Mutating an antibody Fv against Listeria grayi FliJ

The target was the flagellar protein FliJ from Listeria grayi: MEQLEVINCGLGDLAEKQDHVTKAYRRNENTRAALEEHNFQRERLFQELKETFQTGEMSVSLDELNFETRRYGQQLREKLLESEQQLKKRRRTLEEQEEELYRKRRKAAEEAR

The starting Fv, with heavy (H:) and light (L:) chains each numbered sequentially, was: VH: EVQLQESGPSLVKPSQTLSLTCSVTGDSITKDELSWIRKFPGNKLEYMGYIDDEGSTGYHPSLKSRISITRDTSKNQYYLQLNSVTTEDTATYYCASDNLPVWGAGTTVTVSS VL: DIVLTQSPATLSVTPGDSVSLSCRASQSIRHRLHWYQQKSHESPRLLIKYVFKLVSGIPSRFSGSGSGTDFTLSINSVETEDFGMYFCQQIYQAHVTFGGGTKLEIK

The two are predicted to dock like this:
Amino acid sequence: MEQLEVINCGLGDLAEKQDHVTKAYRRNENTRAALEEHNFQRERLFQELKETFQTGEMSVSLDELNFETRRYGQQLREKLLESEQQLKKRRRTLEEQEEELYRKRRKAAEEAR
Amino acid sequence: EVQLQESGPSLVKPSQTLSLTCSVTGDSITKDELSWIRKFPGNKLEYMGYIDDEGSTGYHPSLKSRISITRDTSKNQYYLQLNSVTTEDTATYYCASDNLPVWGAGTTVTVSS
Amino acid sequence: DIVLTQSPATLSVTPGDSVSLSCRASQSIRHRLHWYQQKSHESPRLLIKYVFKLVSGIPSRFSGSGSGTDFTLSINSVETEDFGMYFCQQIYQAHVTFGGGTKLEIK
């Protein structure tokens, strides 16, 4: 197999990995948007309920549920941020590998002339 | 073996909503992205949008205000809605999977008074 | 939008000829270009992914080359079954676009 053919195959394989990362990044963004819309609607609902049940056992239960739901939402936000940072790191690594393969490809093309 | 088949009306009046179904047979593609593509008279292809394996969508910017792509995984069906159609929406409509690049046979939709 | 310009618009050849179809991008798309074939009354069929990667089941007479902005689909010894439309597709941006197509027809 010629050196250029090996490098070209590597570029194709790398492109598939980069597309996977791009799709994962897109899913992370979509999940974050959905989470924020859900949190917005949930906060509205809890405010309406708190205005209805200002005292008593129901008021306490609503506060506890709102606290727990906010905590789960925050945990998910943190995981989405961590995932985003890992995807950015992987994207940078794949970009570095791409630059390396292009450098090798240019050198191989010059030597074949 | 996966097969895709588009179905829906062949004639739609201007200002109405175009609704198409992509039925998947042979195997499930719930782990794949499903895309809608259309081919205008004159052989111009346009990528309309996709729905991914988690149900998240992405749309062509020129269509974003009037397109909706959805799915029903229990029926193994995917749907396209295009609101407020004009004669410029006359085209052959295709659904396609990304992972096994399989295209449906296409369905021709004419938008006419 | 990234514009893909295919040339020639029509290419008339005799079976057995070898041909090259051009796709030129309005900006660099590196190697994120696919090639499709569409015969009359059929759906598009993916031939080549990422400029170079021949799809399983596609005859080895098809090959791709190029990078950046200039790309070529080559068919070595055209067969009668190869006549039809050929499209390039860029997947560099989320806003996917197609070329205008090249019609390969019998001379």

All structures and outcomes here were computed, and none rests on a binding measurement.

The first variant changed L:arginine 32 to leucine in CDR-L1 and L:tyrosine 50 to tryptophan in CDR-L2. It ranked lower than the starting design, which remained the incumbent, the best design so far. Neither had a reliable placement on the target, so contacts could not explain the difference.

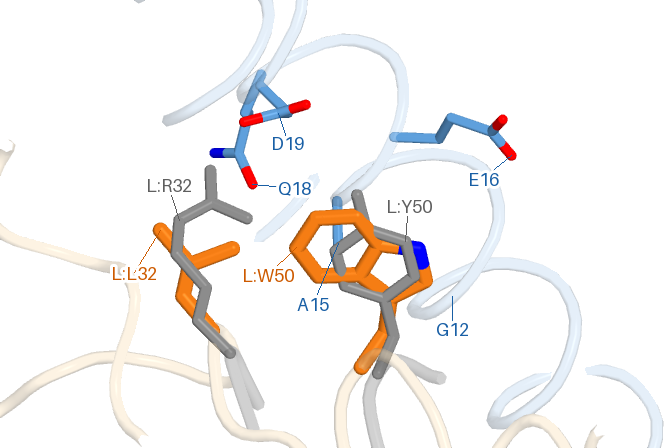
L:Leu32 and L:Trp50 with target Gly12, Ala15, Glu16, Gln18 and Asp19; in close-ups, old side chains are gray, new ones orange and target residues blue. Throughout, dashed lines are the polar contacts of just the one model drawn; some don't hold up in repeat predictions, and the text doesn't count them.

Changing L:arginine 32 to tryptophan alone was expected to hurt binding. A large aromatic ring replaced a flexible positive side chain, but the binding mode stayed uncertain, and the mutation was dropped.

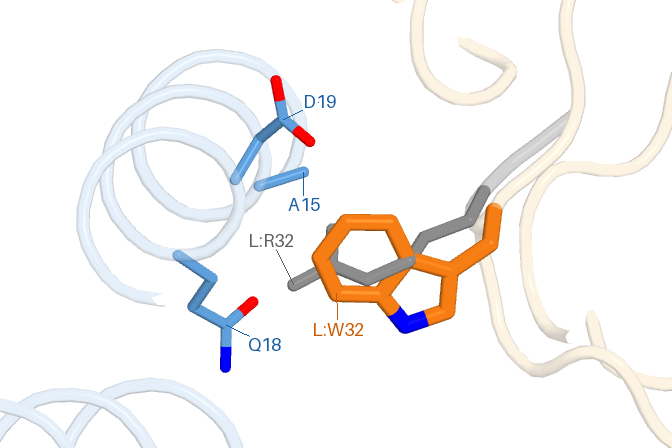
L:Arg32 to tryptophan, with target Ala15, Gln18 and Asp19.

Framework L:lysine 49 to histidine, together with L:lysine 53 to tyrosine in CDR-L2, left predicted affinity about the same. Giving up these positive charges did not settle the placement, and both lysines stayed.

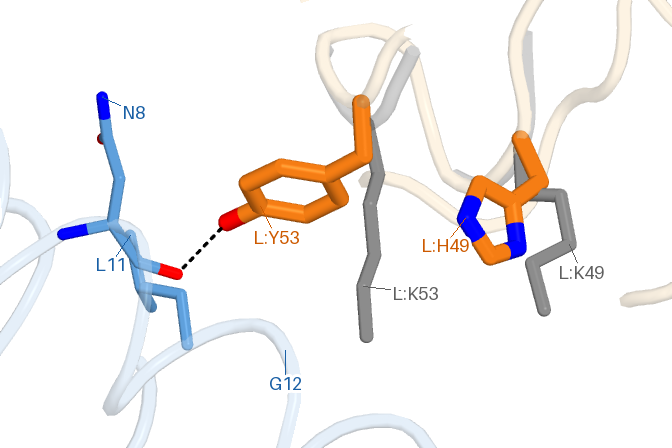
L:His49 and L:Tyr53 with target Asn8, Leu11 and Gly12, the old binder overlaid on the new pose.

In CDR-H2, H:aspartate 53 to tyrosine ranked about level with the incumbent. Trading an acid for a ring yielded no dependable contacts and was not carried forward.

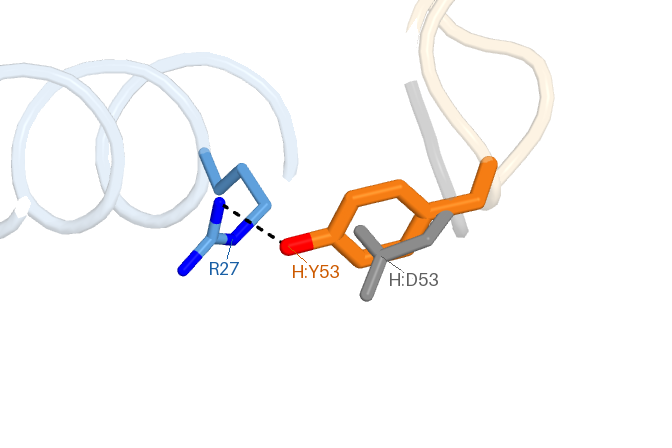
H:Asp53 to tyrosine, with target Arg27.

The next variant combined L:arginine 30 to phenylalanine in CDR-L1 with L:phenylalanine 52 to tyrosine in CDR-L2. It was predicted to bind more weakly and was discarded. With the complex still ill defined, neither mutation could be singled out.

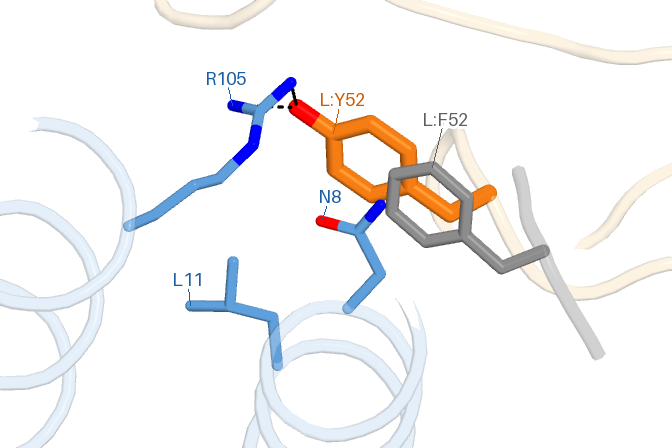
L:Phe52 to tyrosine, with target Asn8, Leu11 and Arg105.

L:arginine 30 to glutamate with L:lysine 49 to leucine made little predicted difference. One charge was reversed and another removed, yet no credible pose emerged, and the incumbent stood.

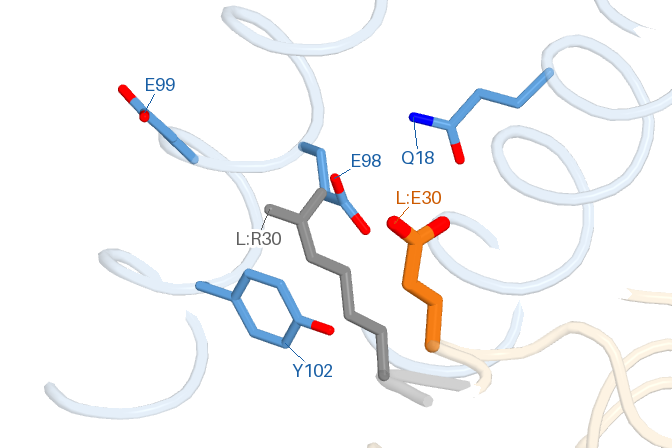
L:Arg30 to glutamate, with target Gln18, Glu98, Glu99 and Tyr102.

When H:tyrosine 50 to tryptophan in CDR-H2 was paired with H:aspartate 98 to methionine in CDR-H3, predicted affinity fell. Both replacements were more hydrophobic, but there were no trustworthy contacts to interpret, and neither was kept.

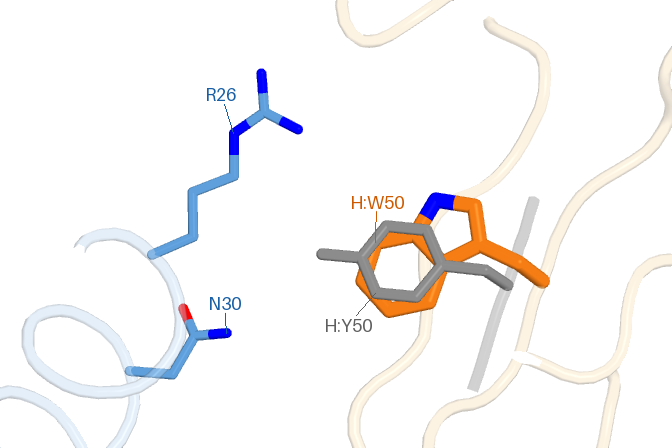
H:Tyr50 to tryptophan, with target Arg26 and Asn30.

H:glutamate 33 to leucine in CDR-H1, combined with L:tyrosine 50 to tryptophan, ranked lower and was rejected. The placement remained unresolved. L:Trp50 had now appeared in two lower-ranking variants, though never alone.

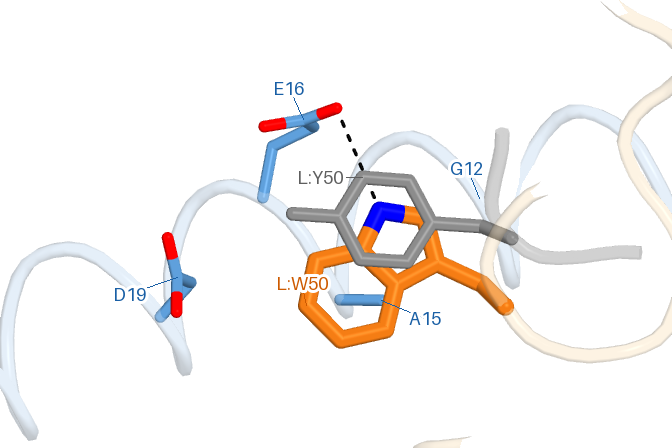
L:Tyr50 to tryptophan, with target Gly12, Ala15, Glu16 and Asp19.

Changing H:aspartate 52 to serine in CDR-H2 was expected neither to help nor to hurt. The smaller, neutral side chain left the pose in doubt, and the aspartate was retained.

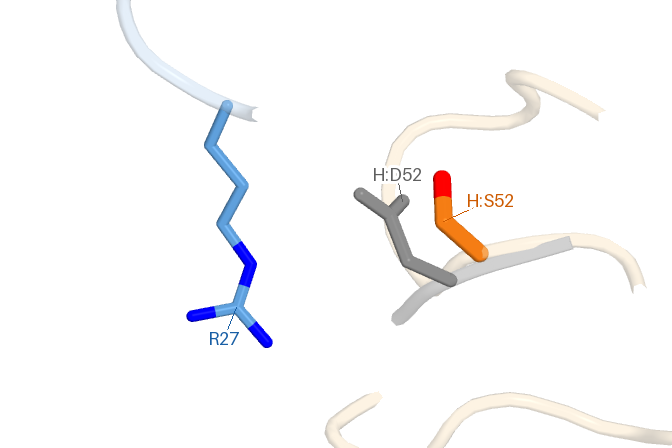
H:Asp52 to serine, with target Arg27.

H:aspartate 98 to tryptophan with L:phenylalanine 52 to methionine ranked much like the starting design, which remained the incumbent. Again the interface was too uncertain to read.

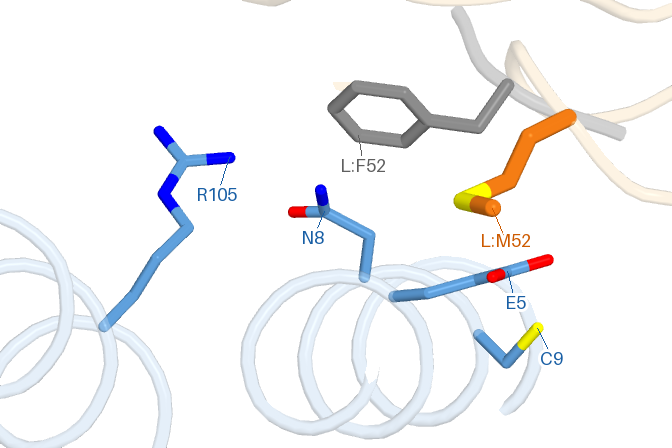
L:Phe52 to methionine, with target Glu5, Asn8, Cys9 and Arg105.

With L:histidine 31 to phenylalanine in CDR-L1, the Fv was predicted to bind far more tightly, and this variant became the incumbent. Where the histidine design had no settled position, L:Phe31 now rested against target Leu11, Glu98 and Tyr102. A leucine and a tyrosine offer a nonpolar patch on an otherwise highly charged helical surface. A phenyl ring can cover such a patch without burying polar atoms, which probably let it anchor the Fv better than the more polar histidine. As the only mutation, it could take the credit.

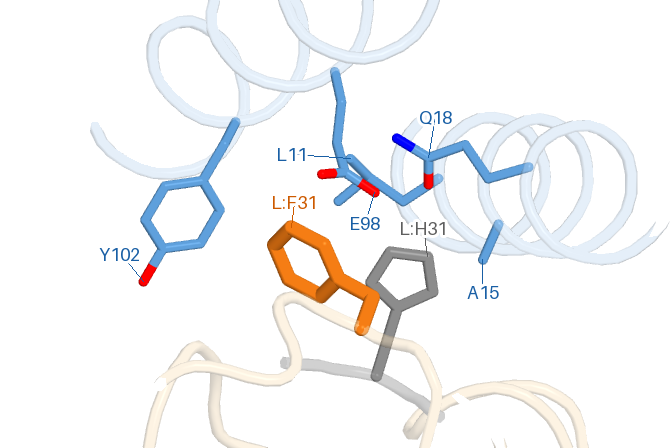
L:His31 to phenylalanine, with target Leu11, Ala15, Gln18, Glu98 and Tyr102.

On that background, L:phenylalanine 31 to asparagine with L:phenylalanine 52 to leucine sent predicted affinity sharply down, and the pair was discarded. In the incumbent, both rings had touched target Leu11, with L:Phe52 also lying against Asn8 and Arg105. Without them, the defined pose vanished. A small polar amide at L:31 would plausibly cover the nonpolar patch poorly, although the second mutation could have contributed.

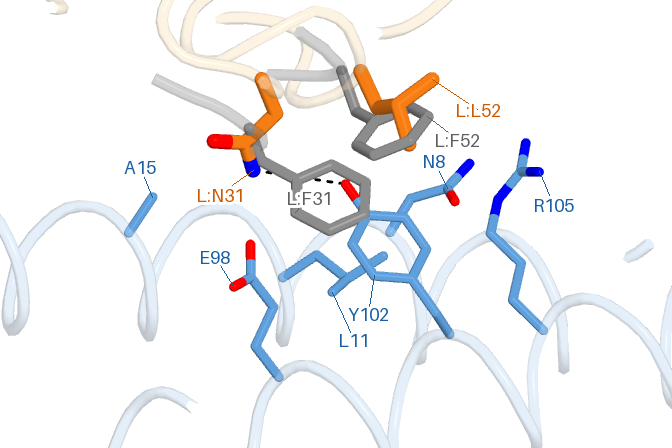
L:Asn31 and L:Leu52 with target Asn8, Leu11, Ala15, Glu98, Tyr102 and Arg105.

L:arginine 30 to proline with L:phenylalanine 31 to tyrosine ranked lower, so the incumbent was unchanged. L:Arg30 had formed salt bridges with target Glu98 and Glu99 and a hydrogen bond to the backbone of Glu95, whereas proline made no lasting contact. L:Tyr31 still lay against target Leu11 and Tyr102, and it added a hydrogen bond to Arg105 while leaving Glu98. Elsewhere, L:Lys49 gained a salt bridge with target Glu16, but L:Arg32 lost Gln18 and Thr22, and L:Phe52 lost Leu11. Removing a positive charge from beside an acidic patch was a likely cost, but the tyrosine's own effect was not isolated.

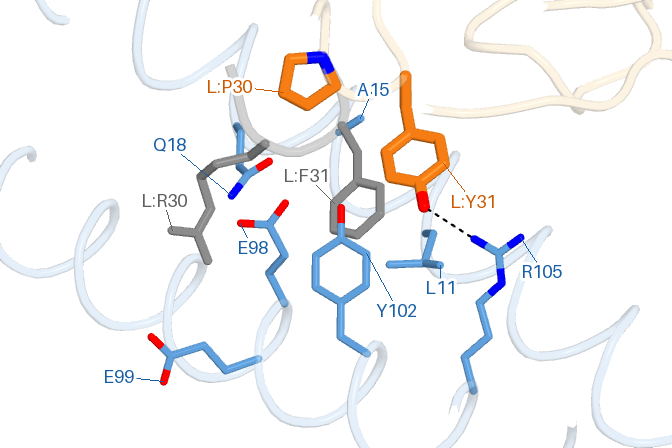
L:Pro30 and L:Tyr31 with target Leu11, Glu98, Glu99, Tyr102 and Arg105.

H:tyrosine 50 to alanine was predicted to weaken binding and was not kept. The tyrosine had both packed against target Arg26 and hydrogen bonded to it, while alanine held no stable contact. The salt bridges from H:Glu33 to target Arg26 and from L:Arg30 to Glu99 also disappeared, as did the contact of L:Phe31 with Glu98. New contacts from L:Lys49 to target Glu16 and L:Lys53 to Asp13 evidently did not compensate. The tyrosine may have held the flexible arginine in place for its acidic partner.

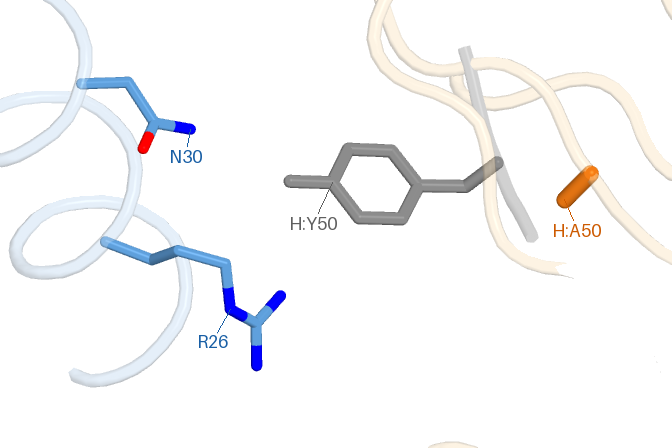
H:Tyr50 to alanine, with target Arg26 and Asn30.

Predicted affinity rose with H:serine 56 to glycine in CDR-H2 plus L:phenylalanine 52 to valine, making this variant the incumbent. Both side chains shrank. H:Ser56 had packed against target Asn30, which glycine only grazed. L:Val52 merely brushed target Asn8, Cys9 and Gly12, replacing the ring's contacts with Asn8, Leu11 and Arg105. The gains lay elsewhere: H:Tyr50 hydrogen bonded to target Asn30, framework L:Ser67 hydrogen bonded to Arg105, and L:Lys49 paired with Glu16. Meanwhile L:Phe31 lost target Glu98, and L:Arg32 lost Gln18 and Thr22. Less bulk may have let the Fv settle differently, though neither mutation was tested alone. The ring at L:52 was evidently dispensable here, which pointed to L:Asn31 as the likelier cause of the earlier collapse.

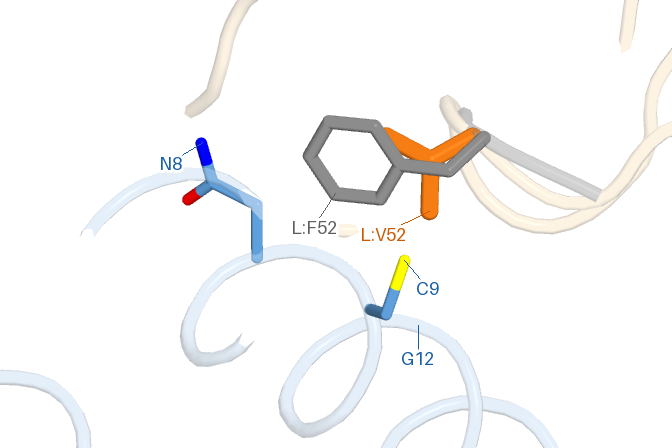
L:Phe52 to valine, with target Asn8, Cys9 and Gly12, the old binder overlaid on the new pose.

H:aspartate 53 to glutamate with H:glutamate 54 to asparagine, both in CDR-H2, ranked higher and was adopted. H:Glu53 kept the aspartate's salt bridge to target Arg27 and, being one carbon longer, could also pack against it. H:Glu54 had only skimmed target Arg27 and Thr31, whereas H:Asn54 packed against the former and hydrogen bonded to the latter. L:Arg32 also regained target Gln18. A longer acid beside a shorter, neutral amide seemed to fit this spot better, though their contributions could not be separated.

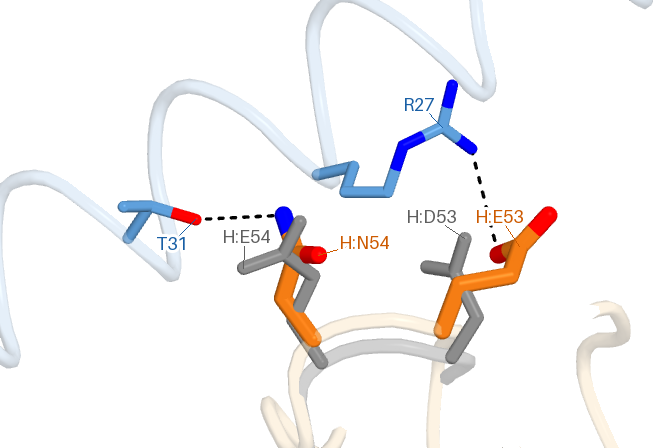
H:Glu53 and H:Asn54 with target Arg27 and Thr31.

That variant was the best overall, ranking far above the start with a confidently predicted interface. It carried H:Glu53, H:Asn54, H:Gly56, L:Phe31 and L:Val52.

Its sequences were: VH: EVQLQESGPSLVKPSQTLSLTCSVTGDSITKDELSWIRKFPGNKLEYMGYIDENGGTGYHPSLKSRISITRDTSKNQYYLQLNSVTTEDTATYYCASDNLPVWGAGTTVTVSS VL: DIVLTQSPATLSVTPGDSVSLSCRASQSIRFRLHWYQQKSHESPRLLIKYVVKLVSGIPSRFSGSGSGTDFTLSINSVETEDFGMYFCQQIYQAHVTFGGGTKLEIK

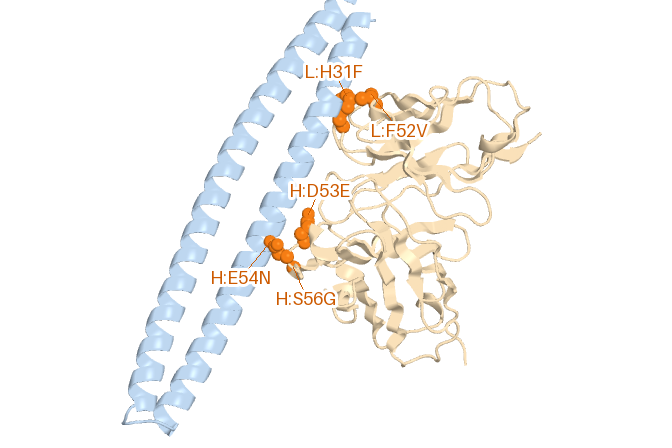
The final complex, with the target pale blue, the binder pale orange and side chains differing from the start as orange spheres.

The predictions favored, above all, a nonpolar ring at L:31 against target Leu11, with Asn8 alongside in the final model. Around it, complementary charges carried much of the interface. L:Arg30 met target Glu98 and Glu99, L:Lys49 met Glu16, and L:Lys53 met Asp13 and Glu16. The heavy chain supplied acids for the target's basic stretch: H:Glu33 for Arg26, H:Glu53 for Arg27 and H:Asp98 for Lys23. Tyrosines combined packing with hydrogen bonding, H:Tyr50 at target Arg26 and Asn30, and L:Tyr50 along Gly12, Ala15, Glu16 and Asp19. A neutral amide at H:54 and small residues at H:56 and L:52 were favored as parts of pairs.

The predictions argued against histidine at L:31, alanine at H:50 and tryptophan at L:32. Asparagine at L:31, proline at L:30 and tryptophan at either position 50 were also disfavored, though only alongside other mutations. Added hydrophobic bulk was no general remedy, and was predicted to help only at L:31, where it met a nonpolar patch.